# Side-chain substitutions in a nanobody designed against an SCP-2 family protein

The target is an SCP-2 sterol transfer family protein from *Jatrophihabitans endophyticus*, possibly a single domain of it. The site is a largely hydrophobic surface near its C-terminus, and the binder is a 117-residue nanobody.

Target sequence: MATVEECEDALHRLATRLSDNGEAAPRQARVRRTLSCTVRDLGVVFTGLLDDGKLTGIARASDPQAQVRLELGSDDLLELVDGSLRIGPALATGRVKVGAGVRDLLLLRSLL

Starting nanobody: EVQLVESGGGLVQTGGSLRLSCTASGSISRFDIMGWYRQVPGTQYELVAGILFGVLIGYEDSVKGRFTISRDNAKNTLYLQMNSLKPEDTGMYYCAGIEPGSPKLSWGQGTQVTVSS

The two are predicted to dock like this:
């Protein structure tokens, strides 16, 4: 079980990774979307803005109308950001839940 | 290089059904995302349905409930089942995919779907 601080730090590491790879991202992944990330075991929500391949505005807040919605455990969030989470099995078993539109599949590919 | 080949298009009446197939020269499980695009004459390409990581399925709103995307790894084939077809579904349908760590979209040659009124 990771801490709220560790989860927030992981999201900032993700933002750095996305910024470093932003110009290499497909054009279809460079859409503007609001993001919420619910950390199930901690009972906290992080919000942010995905725009032009970059994640900005990371905050502890609630946005039930977020266009891209993630729900996962704290340890899984750290693994996701570090690239060690086996995303296919995690999605198939419901360890990671995703709410998004079909046009966001390429964005989700780069995020996850 | 993996080649994608579409088939199953044709002429069908409104309300009819078609099943499109997409066969890969290599293993389709190598793609972390696959999908079907269509182009109605005079318009841009539209992502109709997609599968990400073999699990996350999404549909364009206009086809939701009528179209079903599926993947059969044993047959090395991606399918698009199209039911309750409308004249608005007329267009060239393309199978597409991207391999992990690659920005390159692989496309097939397309298969024509024509829905008569």
């Amino acid at each position: 079980m990771a801490t709220v601080e560790e989860c927030e730090d992981a999201l900032h590491r993700l933002a750095t990774r996305l910024s470093d790879n932003g110009e290499a991202a497909p054009r279809q992944a460079r859409v503007r979307r609001t993001l919420s990330c619910t950390v199930r075991d901690l009972g906290v929500v992080f919000t942010g803005l995905l725009d032009d391949g970059k994640l900005t505005g990371i905050a502890r807040a609630s946005d039930p109308q977020a266009q891209v919605r993630l729900e996962l455990g704290s340890d899984d969030l750290l693994e996701l950001v570090d690239g060690s989470l086996r995303i296919g099995p995690a999605l198939a078993t419901g360890r990671v839940k995703v709410g998004a539109g079909v046009r966001d599949l390429l964005l989700l590919r780069s995020l996850l | 290089e993996v080649q994608l080949v579409e088939s199953g298009g044709g002429l069908v009446q409104t309300g009819g059904s078609l099943r499109l197939s997409c066969t890969a020269s290599g293993s389709i499980s190598r793609f972390d995302i696959m999908g079907w695009y269509r182009q109605v004459p005079g318009t841009q390409y539209e992502l109709v349905a997609g599968i990400l990581f073999g699990v996350l399925i999404g549909y364009e709103d206009s086809v939701k409930g009528r179209f079903t995307i599926s993947r059969d790894n044993a047959k090395n084939t991606l399918y698009l089942q199209m039911n309750s077809l409308k004249p608005e579904d007329t267009g060239m349908y393309y199978c597409a995919g991207i391999e992990p760590g690659s920005p390159k979209l692989s496309w097939g040659q397309g298969t024509q779907v024509t829905v008569s009124s």

Numbering is sequential along each chain and follows no antibody scheme. On the target, helical residues including Ile87, Leu91, Ala92, Leu105, Leu108 and Arg109 adjoin the strand residue Val98 and a loop from Ala100 to Arg103. The nanobody's CDR2 initially covers much of the hydrophobic surface, while CDR1 and CDR3 meet target Arg109.

All structures and outcomes here are computed by a predictive model, and none is measured experimentally. Every substitution is in the nanobody, and each mutant is compared with its parent, the best design up to that point.

## 1. Gly58Ala

Gly58Ala leaves predicted affinity essentially unchanged. This CDR2 glycine only grazes target Val102 and Leu105, whereas alanine rests against both. There is apparently room for a methyl group, but the closer fit brings no clear gain, and the starting design remains the parent.

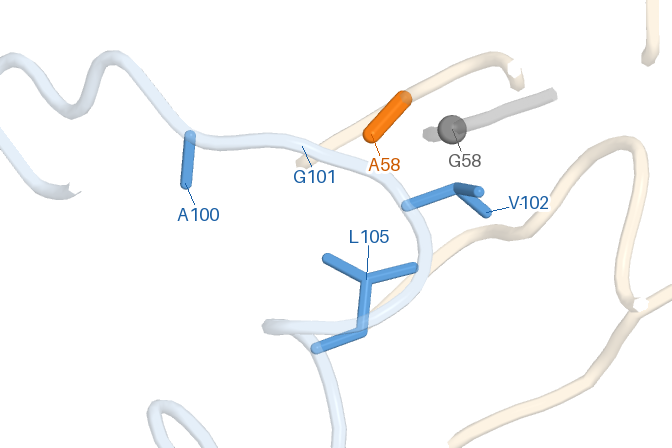
Gly58Ala near target Val102 and Leu105, with the old side chain in gray, the new one in orange and target residues in blue. In every panel, a dashed line is a polar contact in that particular model; the description keeps to bonds found in a majority of the models.

## 2. Pro100Lys

Pro100Lys is computed to be favorable, and the mutant becomes the parent. Proline and lysine at this CDR3 position both make only marginal contact with target Arg109, so the contacts do not explain the gain. Removing proline's backbone constraint may help the loop settle.

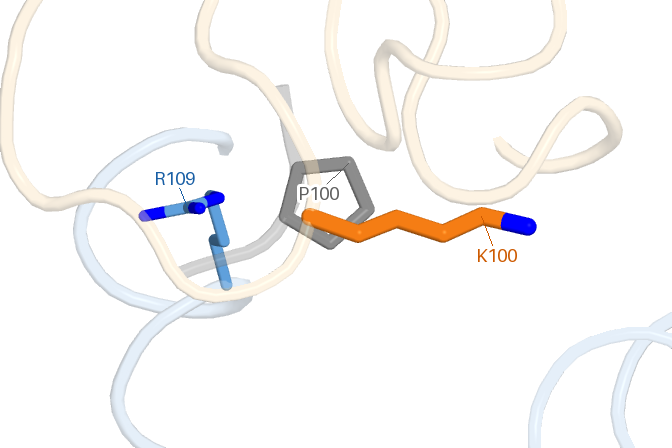
Pro100Lys beside target Arg109.

## 3. Leu56Asn

Leu56Asn is predicted to weaken binding severely and is discarded. In the parent, this CDR2 leucine lies against target Val98 and Leu105; with asparagine, the nanobody cannot be placed reliably. A short polar amide is probably a poor substitute on so nonpolar a surface.

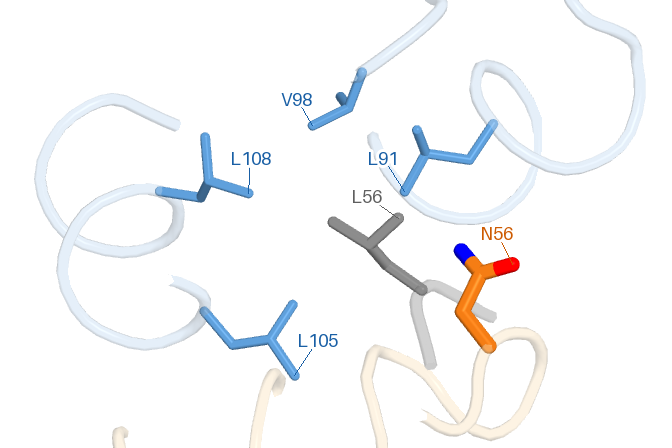
Leu56Asn among target Leu91, Val98, Leu105 and Leu108.

## 4. Leu56Trp

With Leu56Trp, predicted affinity increases, and the substitution is carried forward. Tryptophan keeps leucine's contacts with target Val98 and Leu105, reaches Ala100 and Leu108, and hydrogen-bonds to the Val98 backbone. Nanobody Leu47 and Leu52 also gain contact with target Leu105, and Phe53 with target Arg109. The indole seems to suit this location because it combines a broad nonpolar face with a hydrogen-bond donor.

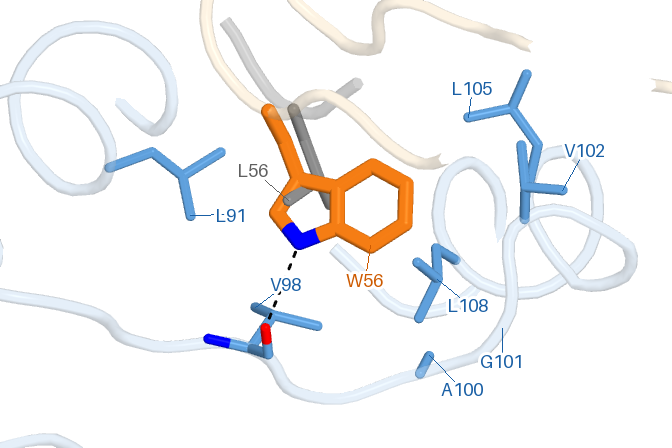
Leu56Trp with target Val98, Ala100, Leu105, Leu108 and their neighbors.

## 5. Ser102Tyr

The predicted effect of Ser102Tyr is negative, so serine stays. Either residue at this CDR3 position forms a backbone hydrogen bond to target Arg109. The ring finds no new partner, and the contacts give no reason for the decline.

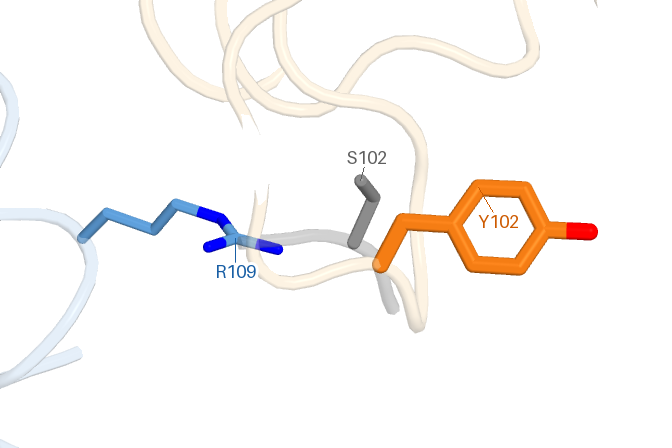
Ser102Tyr next to target Arg109.

## 6. Phe53Trp

Phe53Trp is computed to be strongly unfavorable and is not kept. Tryptophan touches the same target residues as the CDR2 phenylalanine: Ile87, Leu91, Arg109 and Leu112. The loss therefore reflects no missing partner, although the wider fused ring may fit less comfortably among them.

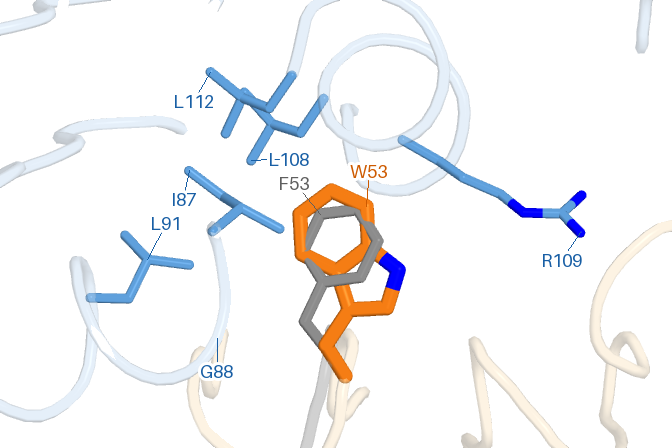
Phe53Trp among target Ile87, Leu91, Arg109 and Leu112.

## 7. Ile33Ala + Phe53Tyr + Gly58Ala

Ile33Ala + Phe53Tyr + Gly58Ala is predicted to strengthen binding, and all three substitutions pass to the new parent. In CDR1, Ala33 retains target Leu105 but gives up isoleucine's contacts with Leu106 and Arg109. Tyr53 holds target Ile87 and Leu91 while releasing Arg109 and Leu112. Ala58 sits against target Val102, which glycine only brushed.

The gain thus accompanies a loss of contacts, perhaps through relief of crowding. No single substitution can take the credit: Gly58Ala was neutral on an earlier parent, and the other two are not examined alone.

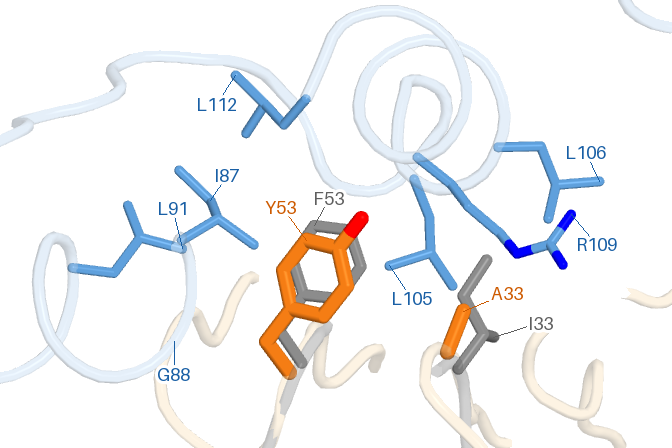
Phe53Tyr and Ile33Ala near target Ile87, Leu91, Leu105, Leu106 and Arg109.

## 8. Leu105Met

Leu105Met, in the nanobody's CDR3, has no appreciable predicted effect. The leucine has no consistent partner on the target, while the longer, more flexible methionine reaches target Leu106. This contact appears too peripheral to matter, and the parent is retained.

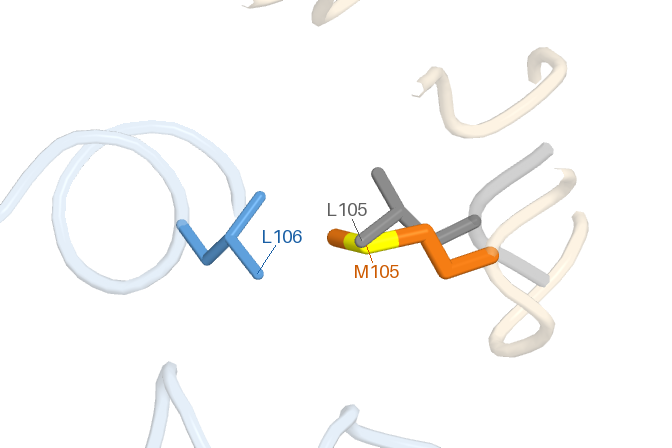
Nanobody Leu105Met beside target Leu106.

## 9. Leu52Arg

Predicted affinity decreases sharply with Leu52Arg, which is rejected. The CDR2 leucine nestles against target Leu105, Leu108 and Arg109, and the mutant yields no dependable model of the complex. Arginine would plausibly force a long, charged side chain between hydrophobic residues and next to another positive charge.

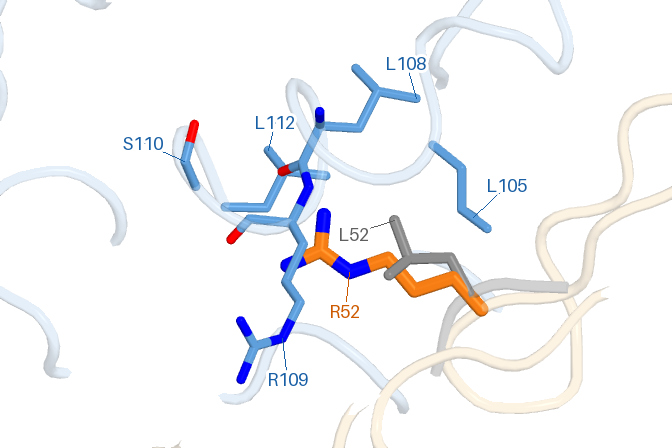
Leu52Arg laid onto the parent's pose, near target Leu105, Leu108 and Arg109.

## 10. Ser102Tyr on the current parent

On this parent, Ser102Tyr is computed to be neutral and is not adopted. The backbone hydrogen bond to target Arg109 persists, while nanobody Ile98 loses contact with target Leu106. The earlier penalty evidently depends on the surrounding sequence, but tyrosine offers no predicted advantage in either setting.

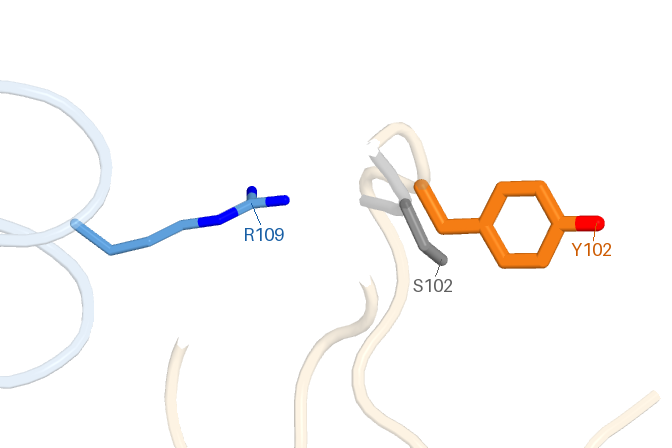
Ser102Tyr with target Arg109.

## 11. Asp32Gln + Val55Asn + Gly101Trp

The predicted effect of Asp32Gln + Val55Asn + Gly101Trp is strongly negative, and none is kept. In CDR1, Gln32 loses aspartate's salt bridge to target Arg109 and scarcely contacts it. In CDR2, Asn55 still meets target Leu91 and Ala92, but presents a polar group where valine was nonpolar. In CDR3, Trp101 merely skims target Arg109, as glycine did.

Nanobody Lys100 gains a backbone hydrogen bond to target Arg109, while Leu52 parts from target Leu105 and Ile98 from target Leu106. The lost charge pair and the polar residue at 55 are both plausible causes, but the three substitutions cannot be separated.

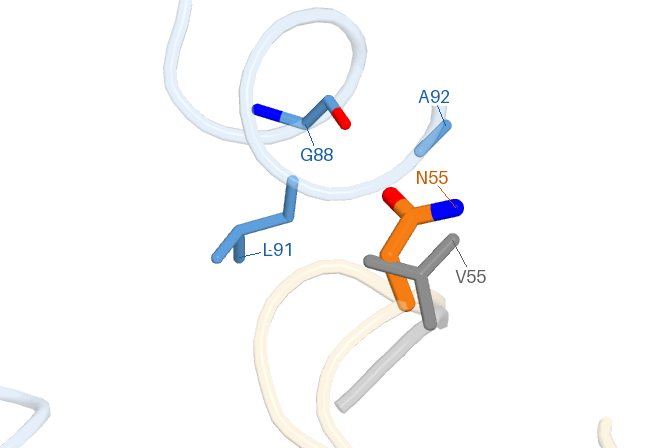
Val55Asn near target Gly88, Leu91 and Ala92.

## 12. Pro103Asn

Predicted affinity holds level with Pro103Asn, so the parent stands. This CDR3 proline has no lasting target contact, whereas asparagine touches target Ala24 and Pro26 and hydrogen-bonds to the Ala24 backbone. Meanwhile, nanobody Leu52 loses target Leu105. The new contacts outside the main site may be worth little, or may be offset by that loss.

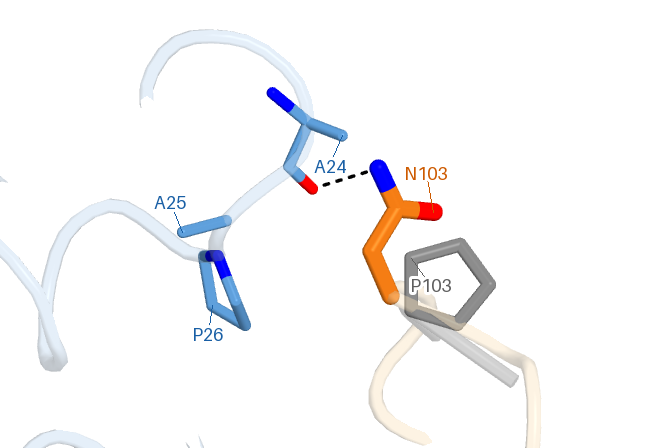
Pro103Asn beside target Ala24, Ala25 and Pro26.

## 13. Glu99Gln

Glu99Gln makes little difference to predicted binding and is set aside. Both residues hydrogen-bond to target Arg109 through the backbone, which suggests that the negative charge at this CDR3 position is dispensable.

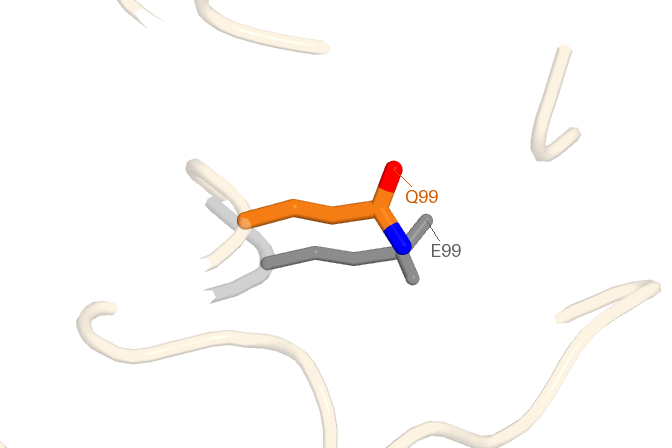
Glu99Gln, with no target residue close enough to be drawn.

## 14. Tyr59Phe

Tyr59Phe is computed to be neither favorable nor unfavorable, and tyrosine remains. Either ring at this CDR2 position only brushes target Val102, so the hydroxyl seems to contribute little to the interface.

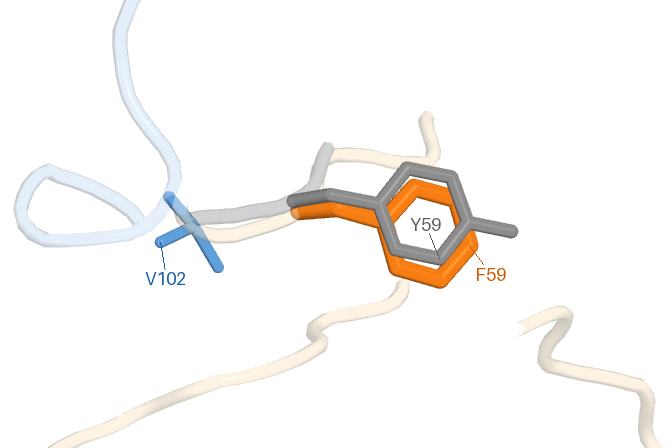
Tyr59Phe near target Val102.

## 15. Tyr53Asp

Tyr53Asp is predicted to weaken binding greatly and is dropped. Aspartate leaves tyrosine's partners, target Ile87 and Leu91, for Arg86, Gly88 and Pro89, forming a salt bridge with Arg86 and a hydrogen bond to the Gly88 backbone.

The whole nanobody shifts. Its Asp32 gains a salt bridge to target Arg86, and its Tyr45 and Leu47 reach target Gln28 and Arg103, respectively. However, Ala33 loses target Leu105, Leu52 loses target Leu108, and Val55 loses target Leu91. The new polar interactions apparently cannot replace this hydrophobic packing.

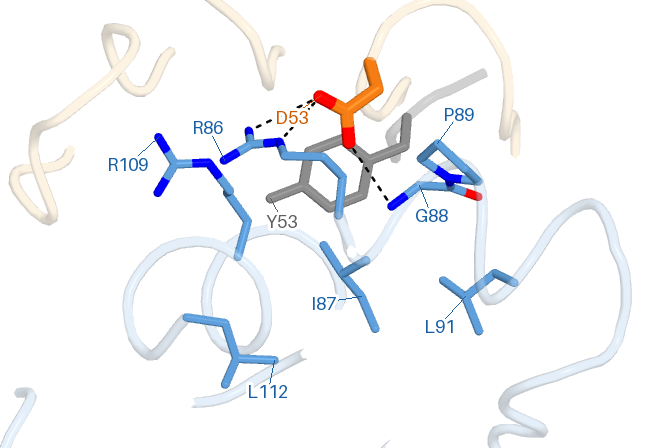
Tyr53Asp among target Arg86, Ile87, Gly88, Pro89 and Leu91.

## 16. Trp56Leu

The reversion Trp56Leu is computed to be highly unfavorable, so tryptophan stays. Leucine keeps target Val98 and Leu105 but forfeits Ala100, Leu108 and the hydrogen bond to the Val98 backbone. Nanobody Ala33, Leu47 and Leu52 all lose target Leu105, although Ala58 gains it. This mirrors mutant 4 and suggests that tryptophan also helps seat its neighbors.

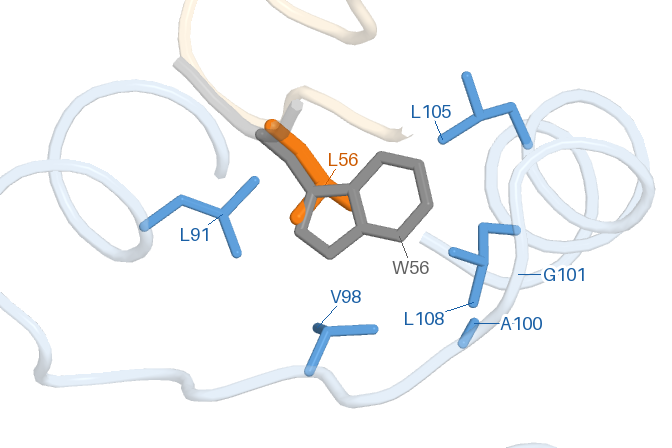
Trp56Leu with target Val98, Ala100, Leu105 and Leu108.

## 17. Ser102Arg

Ser102Arg leaves predicted binding much as it was and is not carried forward. Arginine preserves the backbone hydrogen bond to target Arg109, as tyrosine did. That interaction appears indifferent to the side chain.

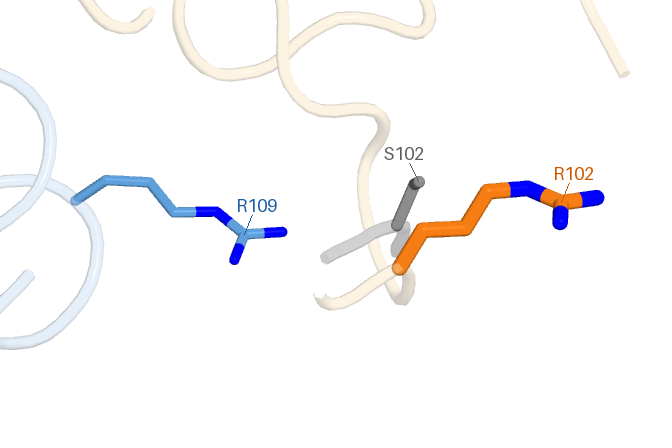
Ser102Arg close to target Arg109.

## 18. Gly50Tyr

With Gly50Tyr, predicted affinity decreases steeply, and glycine is retained. This CDR2 glycine lies at the edge of contact with target Val102 and Leu105, and no trustworthy binding geometry emerges for the mutant. The parent probably leaves too little room here for an aromatic ring.

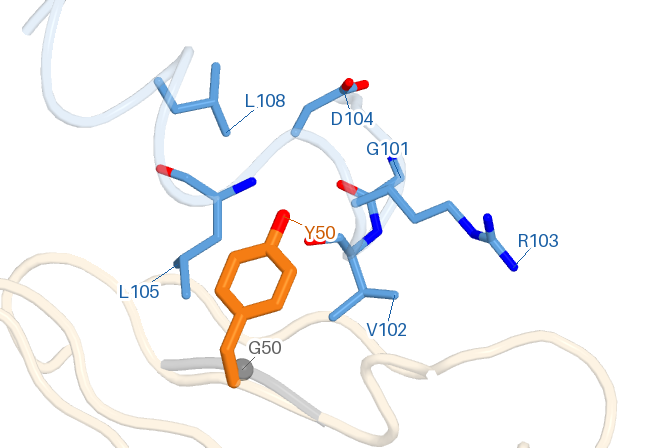
Gly50Tyr laid onto the parent's pose, near target Val102 and Leu105.

## 19. Leu52Phe

Leu52Phe has a large negative predicted effect and is rejected. Phenylalanine keeps leucine's contacts with target Leu105, Leu108 and Arg109 and adds Leu91 and Leu112, while nanobody Tyr53 gains target Gly88. These additions do not account for the decline. Since arginine also fares badly, the position may require leucine's size and shape as well as its hydrophobicity.

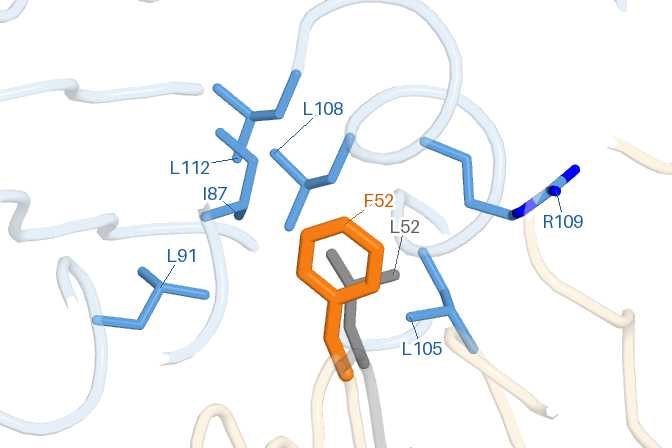
Leu52Phe among target Leu91, Leu105, Leu108, Arg109 and Leu112.

## The final design and what the target favors

The best design overall is mutant 7, which carries Ile33Ala + Phe53Tyr + Leu56Trp + Gly58Ala + Pro100Lys. Its predicted binding is far stronger than that of the starting nanobody, and its interface is modelled with confidence.

Final nanobody: EVQLVESGGGLVQTGGSLRLSCTASGSISRFDAMGWYRQVPGTQYELVAGILYGVWIAYEDSVKGRFTISRDNAKNTLYLQMNSLKPEDTGMYYCAGIEKGSPKLSWGQGTQVTVSS

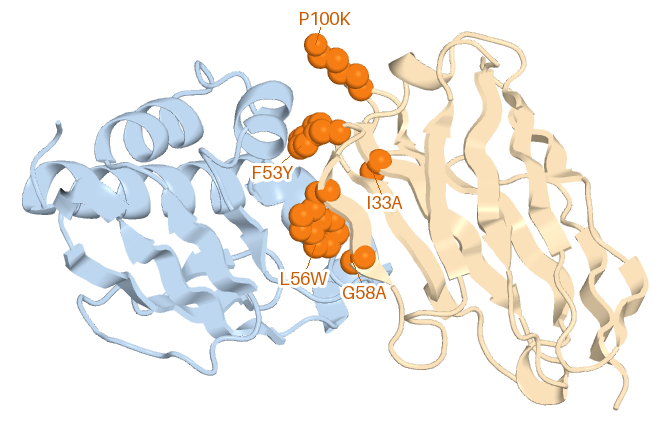
The final complex, with the target in pale blue, the nanobody in pale orange and side chains that differ from the start as orange spheres.

The predictions favor a closely fitted hydrophobic CDR2. Position 56 does best with tryptophan, which spans target Val98, Ala100, Leu105 and Leu108 and hydrogen-bonds to the Val98 backbone. Position 52 favors leucine against target Leu105 and Leu108, and position 53 a single aromatic ring against target Ile87 and Leu91. Glycine suits position 50, and alanine is accommodated at 33 and 58. Nanobody Val55 and framework Leu47 complete the nonpolar surface.

Target Arg109 is the polar anchor, held by a salt bridge from nanobody Asp32, contact with Ile98, and backbone hydrogen bonds from positions 99 and 102. Asp32 and Val55 are prudent to keep, although they are changed only in combination. Lysine is preferred to proline at nanobody position 100, while the substitutions tried at 59, 99, 102, 103 and 105 offer no predicted gain.

The predictions argue against charged or small polar side chains in the hydrophobic center, and against added bulk at positions 50, 52 and 53 beyond a tyrosine at the last. On this target, they favor a matching shape over simply touching more of the surface.